The surface covered by the binder on the phosphatidylglycerol/phosphatidylinositol transfer protein from Mortierellaceae is made of strands bearing arginine, tyrosine and aliphatic side chains, together with a proline-rich loop.

Target sequence: MKFIAAFVALVAASVVNAQSPAFTNCAAAPQMTVSSLTLDPYPLCINKNVCATITGTSTTPIDGDATLAITGRYLGRLVYTDNQDLCAVLGASGHACPVPITTTQVTACILVKPNAPPNIGVALTITATNGDGGVIFCQTATVTAVTCP

The starting design was a helical minibinder of 92 residues that could not be placed on the target with confidence.

Starting sequence: LERKIEKAERKAIREMEKVKRRYKRGELTEDEAERKLLQPFQDFLSELFELFQEEKSKTDSEEEKRRLHERHLRIFMKKHEKFLRIIDDALN

Folding the sequences together gives this model.
Amino acid sequence: MKFIAAFVALVAASVVNAQSPAFTNCAAAPQMTVSSLTLDPYPLCINKNVCATITGTSTTPIDGDATLAITGRYLGRLVYTDNQDLCAVLGASGHACPVPITTTQVTACILVKPNAPPNIGVALTITATNGDGGVIFCQTATVTAVTCP
Amino acid sequence: LERKIEKAERKAIREMEKVKRRYKRGELTEDEAERKLLQPFQDFLSELFELFQEEKSKTDSEEEKRRLHERHLRIFMKKHEKFLRIIDDALN
Repeated sequence: MKFIAAFVALVAASVVNAQSPAFTNCAAAPQMTVSSLTLDPYPLCINKNVCATITGTSTTPIDGDATLAITGRYLGRLVYTDNQDLCAVLGASGHACPVPITTTQVTACILVKPNAPPNIGVALTITATNGDGGVIFCQTATVTAVTCP
Repeated sequence: LERKIEKAERKAIREMEKVKRRYKRGELTEDEAERKLLQPFQDFLSELFELFQEEKSKTDSEEEKRRLHERHLRIFMKKHEKFLRIIDDALN
């Protein structure tokens, strides 16, 4: 009976997705329909910047009052929070607010705070909220951060 | 270094005990208590990182820096597990 080894090999085949986890939508009516969100580097390096490349189509411009909220949960417990001015983050990467609806790809770089837990799968939720109170996007994935020399 | 880590840890535990008492008295919702418990824990982890960065800055030896990095990771993982248990005990 060698089917146990075959099942382990099939699980290992998911290594094809090792670059960045697949994010999924968590917003009921997002202003931006995200087709991809890719993290670089991945795994995340604690106390180093990570850049997200976000591709999608928007119905509403991102205005200057937009916010970015990041939460991480592990075994149901909140283990990470980071709240940012979305336009400051986007502006630092060359995307000045207001970001017009004709923009289909943005890059946002943020610091992975030094208090991020290493070496565990954290359920990460990234929520961008526009100045009008509407949700721009909500994206969730399980991510891992590591300490880098 | 060990003395500074212990001092930072005791400070975080004292702040977490204050939040626990407020929660048990009915002054906080569970969501409010969870967020307020997280803050002193994250402050401790950030201070731990800073202490190890300072120690790494005192040497040019790559071997010593690697040893400090490994020690930091070991302590971080141990303290992370401990503080999660404290938070869970406080809320349950």

All structures and outcomes described here were predicted by a model, and none was measured in an experiment. Each variant added one binder mutation to the running best and was compared with it.

Ser46Thr, in helix 2, gave a far better predicted binder. Where the serine design had no dependable placement, this variant settled on the target, with Thr46 hydrogen bonding to the target's loop residue Asn115. Threonine keeps serine's hydroxyl and adds a methyl group, which may have helped hold the hydroxyl toward its partner, although there was no reliable earlier interface to compare. The variant became the running best.

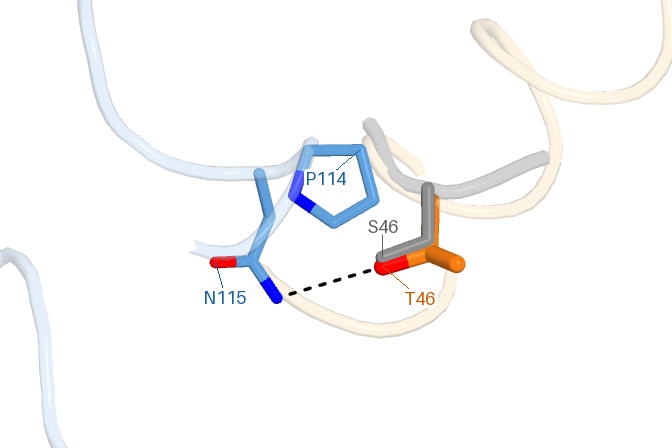
Ser46Thr, with the old side chain in gray, the new one in orange and target residues Pro114 and Asn115 in blue. Here and below, any dashes link polar atoms that lie close in one sampled model; the text goes by what most predictions agree on, which may be fewer bonds.

Phe49His, one turn along helix 2, was predicted to bind far worse. Phe49 had rested against the target's Asn47 and Pro114, and with histidine the binder no longer had a reliable position. The smaller, more polar ring probably supplied less nonpolar contact than this particular design needed. Phe49 was kept.

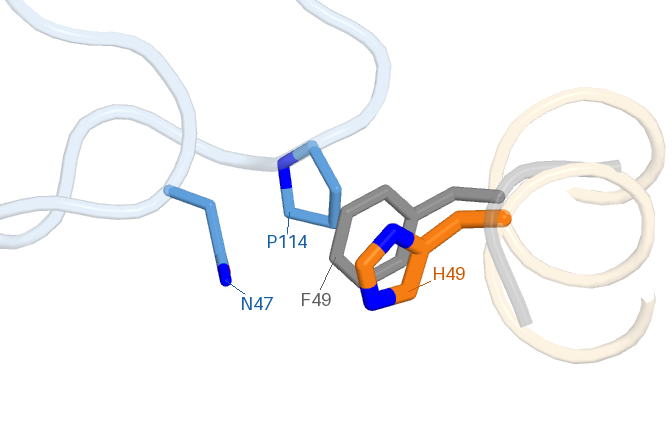
Phe49His laid onto the earlier design's pose, beside target residues Asn47 and Pro114.

Leu45His, also in helix 2, was expected to reduce affinity sharply. Leucine had lain against the target's Asn115, whereas the variant could not be placed confidently. A flat, polar imidazole may have been a poor substitute for an aliphatic side chain against this loop, and the mutation was dropped.

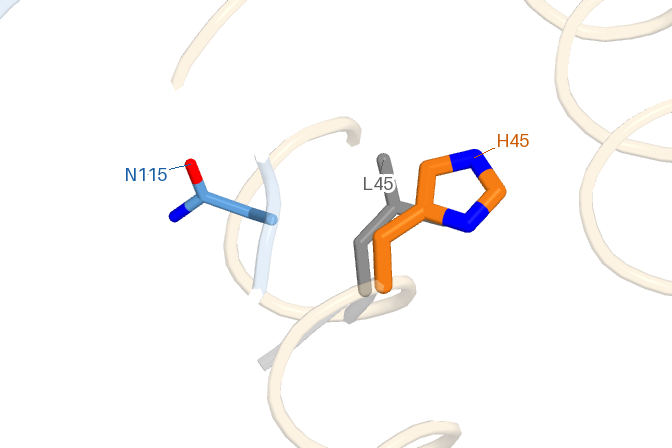
Leu45His beside target residue Asn115.

His80Phe, in helix 3, was predicted to bind better. Histidine had touched the target's Val79 and Pro117; phenylalanine retained these and also reached Tyr74 and Ile120. Together they form a largely hydrophobic patch between strand and loop, which the larger, nonpolar ring presumably covered more fully, without burying polar nitrogens. Ser46Thr/His80Phe became the running best.

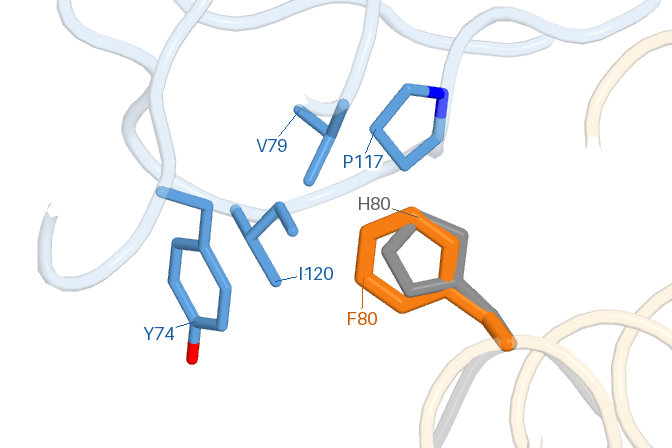
His80Phe among target residues Tyr74, Val79, Pro117 and Ile120.

Leu84Met, a turn further along helix 3, left predicted affinity about the same. Methionine kept leucine's contacts with the target's Arg77 and Val79 and added Tyr74, but the binder's Phe80 lost its own contact with that tyrosine. The gain and the loss may have cancelled, and Leu84 stayed.

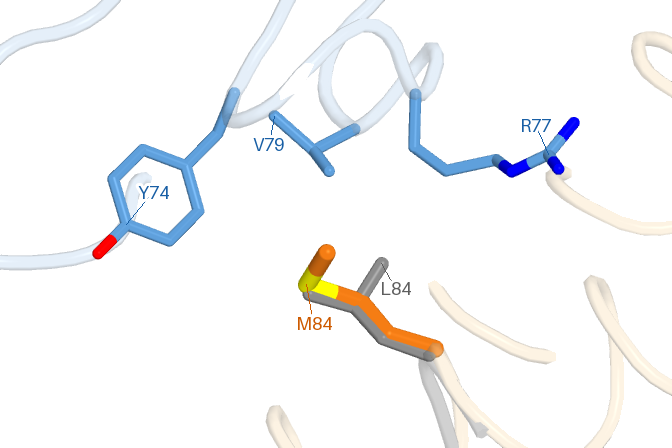
Leu84Met with target residues Tyr74, Arg77 and Val79.

With Gln42Val in helix 2, the design was a poorer predicted binder. Glutamine had hydrogen bonded to the backbone of the target's Thr81 and touched Asn115; valine kept only the latter contact. The binder also lost the Thr46 hydrogen bond to Asn115, the Leu38 contact with the target's Tyr80 and the Leu84 contact with Val79. Valine is short, branches at its beta carbon and favors helices less, so it may have shifted how the binder sat. It was not adopted.

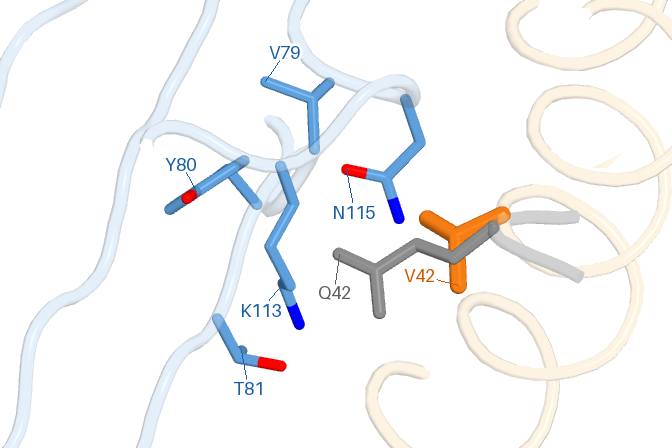
Gln42Val with target residues Val79, Tyr80, Thr81, Lys113 and Asn115.

Glu34Met, earlier in helix 2, was expected to reduce affinity greatly. Glutamate had formed salt bridges with the target's Arg73 and Arg77 and a hydrogen bond to the backbone of Leu78. Methionine still lay against Arg77 and Leu78 but made none of those polar interactions, suggesting that this basic patch called for a negative charge. Elsewhere, the binder's Gln42 lost its bond to Thr81, and its Phe80 and Leu84 parted from Tyr74 and Val79, respectively. Glu34 was retained.

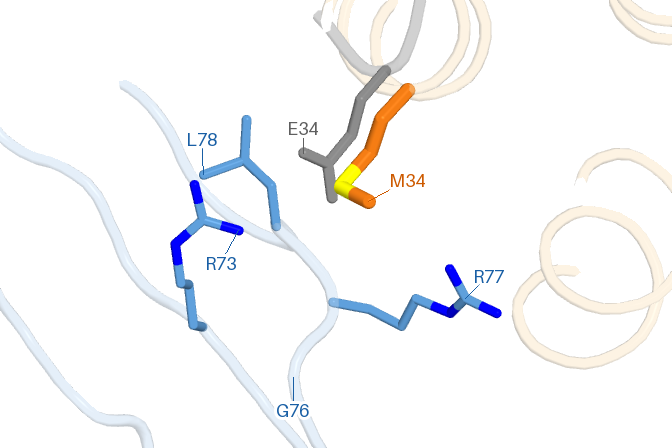
Glu34Met with target residues Arg73, Gly76, Arg77 and Leu78.

Phe49His, now made in the Ser46Thr/His80Phe design, was predicted to bind about as well as the running best. Histidine preserved phenylalanine's contacts with the target's Asn47 and Pro114 and added a hydrogen bond to Asn47. Only His80Phe distinguished this variant from the earlier Phe49His, so firmer anchoring by helix 3 probably allowed the interface to tolerate a polar ring. The new hydrogen bond brought no net gain, and the mutation was not carried forward.

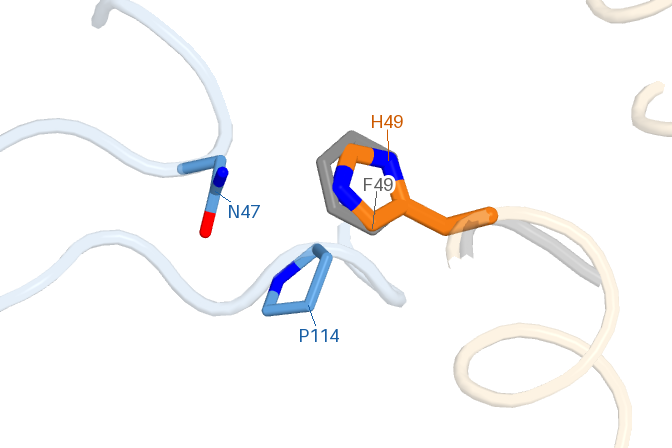
Phe49His beside target residues Asn47 and Pro114.

Phe76Leu, in helix 3, produced a far poorer predicted binder. The phenyl ring had stretched along the target's Asn115, Ala116, Pro117 and Pro118, while leucine reached only Pro118. The binder's Leu38 and Gln42 also lost their respective contact and hydrogen bond with Thr81, and its Leu84 left Val79. Aromatic faces pair well with proline rings, and hydrophobicity alone apparently could not replace that broad surface. Phe76 remained.

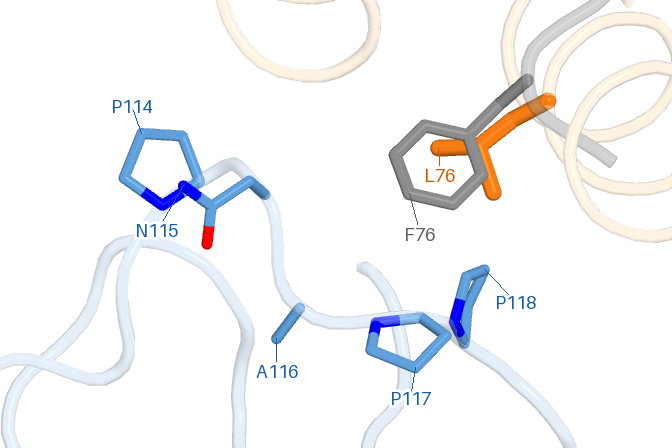
Phe76Leu along the target loop from Pro114 to Pro118.

Asp88Glu, near the end of helix 3, made no appreciable difference to predicted binding. Either acid formed a salt bridge with the target's Arg77, whose flexible side chain could presumably accommodate the extra methylene. The running best kept aspartate.

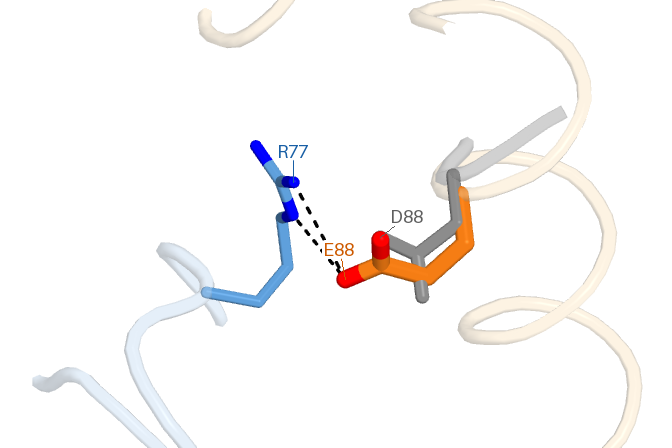
Asp88Glu beside target residue Arg77.

Lys20Arg, in helix 1, was expected to leave affinity essentially unchanged. Neither residue made a persistent contact with the target, and the positive charge was conserved, so there was probably little for the interface to respond to. Lys20 stayed.

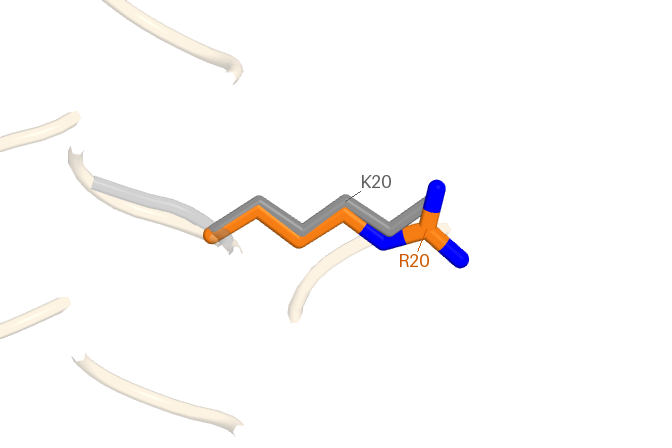
Lys20Arg, with no target residue near enough to be drawn.

The Gln42Met variant, altered in helix 2, was a comparable predicted binder. It gave up glutamine's hydrogen bond to the target's Thr81, but methionine lay against Tyr80 and Asn115, and its backbone hydrogen bonded to Asn115. The bond to Thr81 therefore appeared replaceable. Taken with Gln42Val, this suggested that the position needed a long, helix-friendly side chain able to reach the strand, whether polar or not. Gln42 was kept.

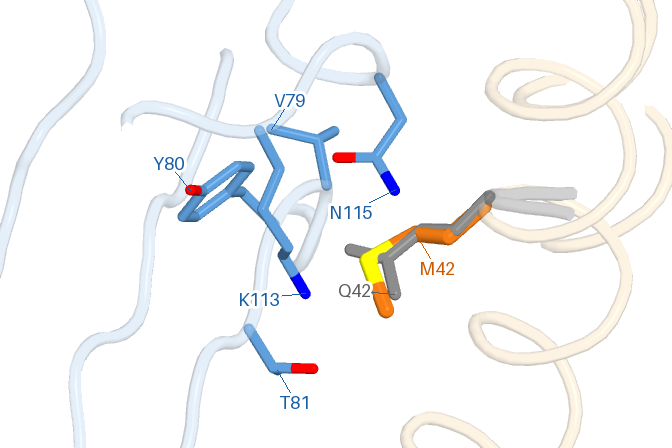
Gln42Met with target residues Val79, Tyr80, Thr81, Lys113 and Asn115.

Leu45Val, in helix 2, was predicted to bind much worse. Valine still touched the target's Asn115, as leucine had, but the surrounding interface changed. The binder's Phe41 met Val79 and Pro117 and its Thr46 met Pro114, while the hydrogen bonds from Gln42 and Thr46 disappeared, along with the contact between Leu38 and the target's Tyr80. The shorter, beta-branched residue may have let the helix settle in a less favorable position. The variant was set aside.

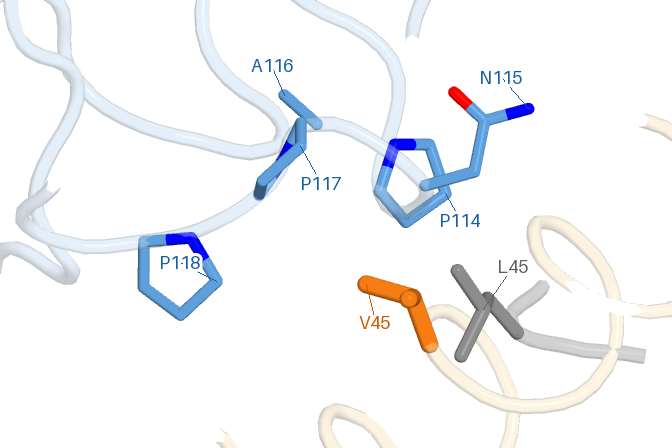
Leu45Val along the target loop from Pro114 to Pro118.

Phe80Leu, in helix 3, was expected to reduce affinity. Leucine held on to the target's Tyr74 and Ile120 but lost Val79 and Pro117. Helix 2 rearranged as well: its Phe41, Thr46 and Phe49 gained contacts with the target's Val79, Pro114 and Ile46, respectively, while Glu34 no longer lay against Arg77 and the Gln42 and Thr46 hydrogen bonds were lost. Histidine and leucine each covered only part of the patch, so phenylalanine's advantage probably came from spanning it. Phe80 was retained.

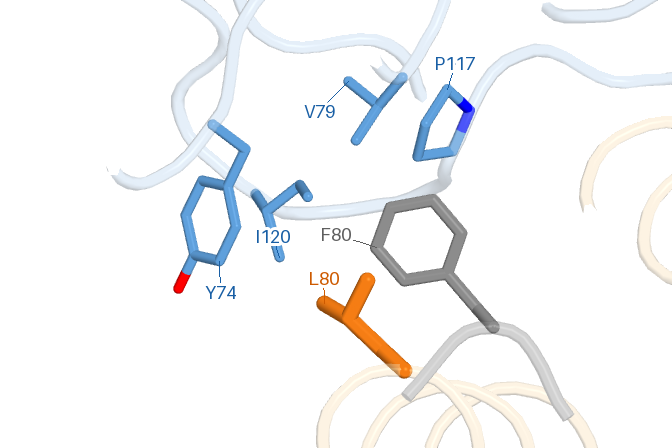
Phe80Leu among target residues Tyr74, Val79, Pro117 and Ile120.

Phe49Leu, in helix 2, made the design a much poorer predicted binder. Where the ring had rested on the target's Asn47 and Pro114, leucine only grazed Pro114 and Asn115. The binder's Leu45 also left Asn115, and its Gln42 and His69 lost their hydrogen bonds to the target's Thr81 and Thr147. Since histidine had been tolerated in this same background, a flat ring seemed to matter more here than hydrophobicity. The mutation was not kept.

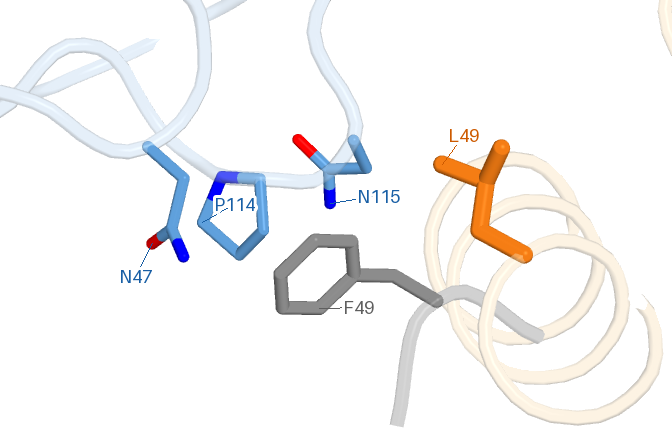
Phe49Leu with target residues Asn47, Pro114 and Asn115.

With Phe76Gln in helix 3, the design was predicted to bind far worse. Glutamine hydrogen bonded to the backbone of the target's Ala116, but of the ring's packing along the loop only that with Pro118 survived. The binder also lost the Leu38 contact with Thr81 and the hydrogen bonds from Gln42 and His69. As with leucine, reduced coverage of the loop was the likely cause, and a new polar bond did not make up for it. The running best was unchanged.

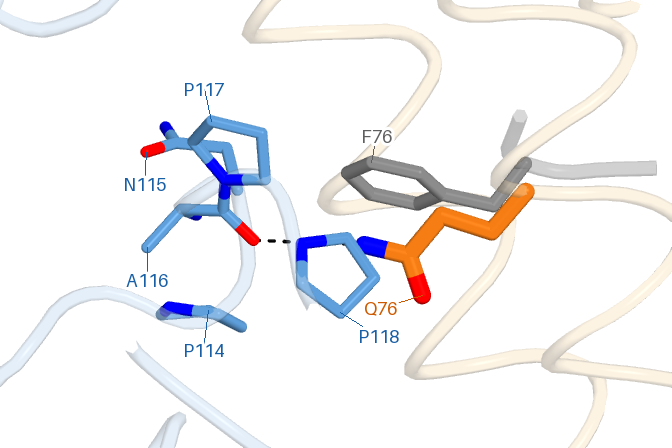
Phe76Gln along the target loop from Pro114 to Pro118.

The best design overall was Ser46Thr/His80Phe, a far better predicted binder than the start, with a confidently modelled interface formed by helices 2 and 3.

Final sequence: LERKIEKAERKAIREMEKVKRRYKRGELTEDEAERKLLQPFQDFLTELFELFQEEKSKTDSEEEKRRLHERHLRIFMKKFEKFLRIIDDALN

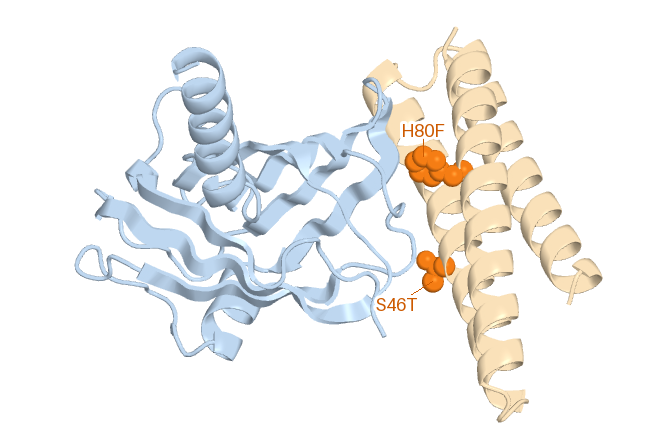
The final complex, with the target in pale blue, the binder in pale orange and the side chains introduced by Ser46Thr/His80Phe as orange spheres.

For this target, the predictions favored aromatic rings around the proline-rich loop: binder Phe76 along Asn115 to Pro118, Phe80 across Tyr74, Val79, Pro117 and Ile120, and Phe49 against Asn47 and Pro114. Histidine served at position 49 only once Phe80 was present. Around the target's Asn115, they favored threonine at binder position 46, leucine at 45 and a long side chain, glutamine or methionine, at 42. The target's Arg73 and Arg77 were best met by glutamate at 34, while either acid at 88 paired with Arg77 and either leucine or methionine suited 84. The binder's Leu38, His69, Leu73, Met77 and Ile87 also made contacts but were never varied, so their preferences remained unknown.

The predictions argued against replacing the rings at 49, 76 or 80 with leucine, putting glutamine at 76 or histidine at 45, shortening 42 or 45 to valine, and removing the charge at 34. Such mutations often disturbed contacts well beyond their own site, and the favored side chains were those that let the binder engage the target's strands and loop together.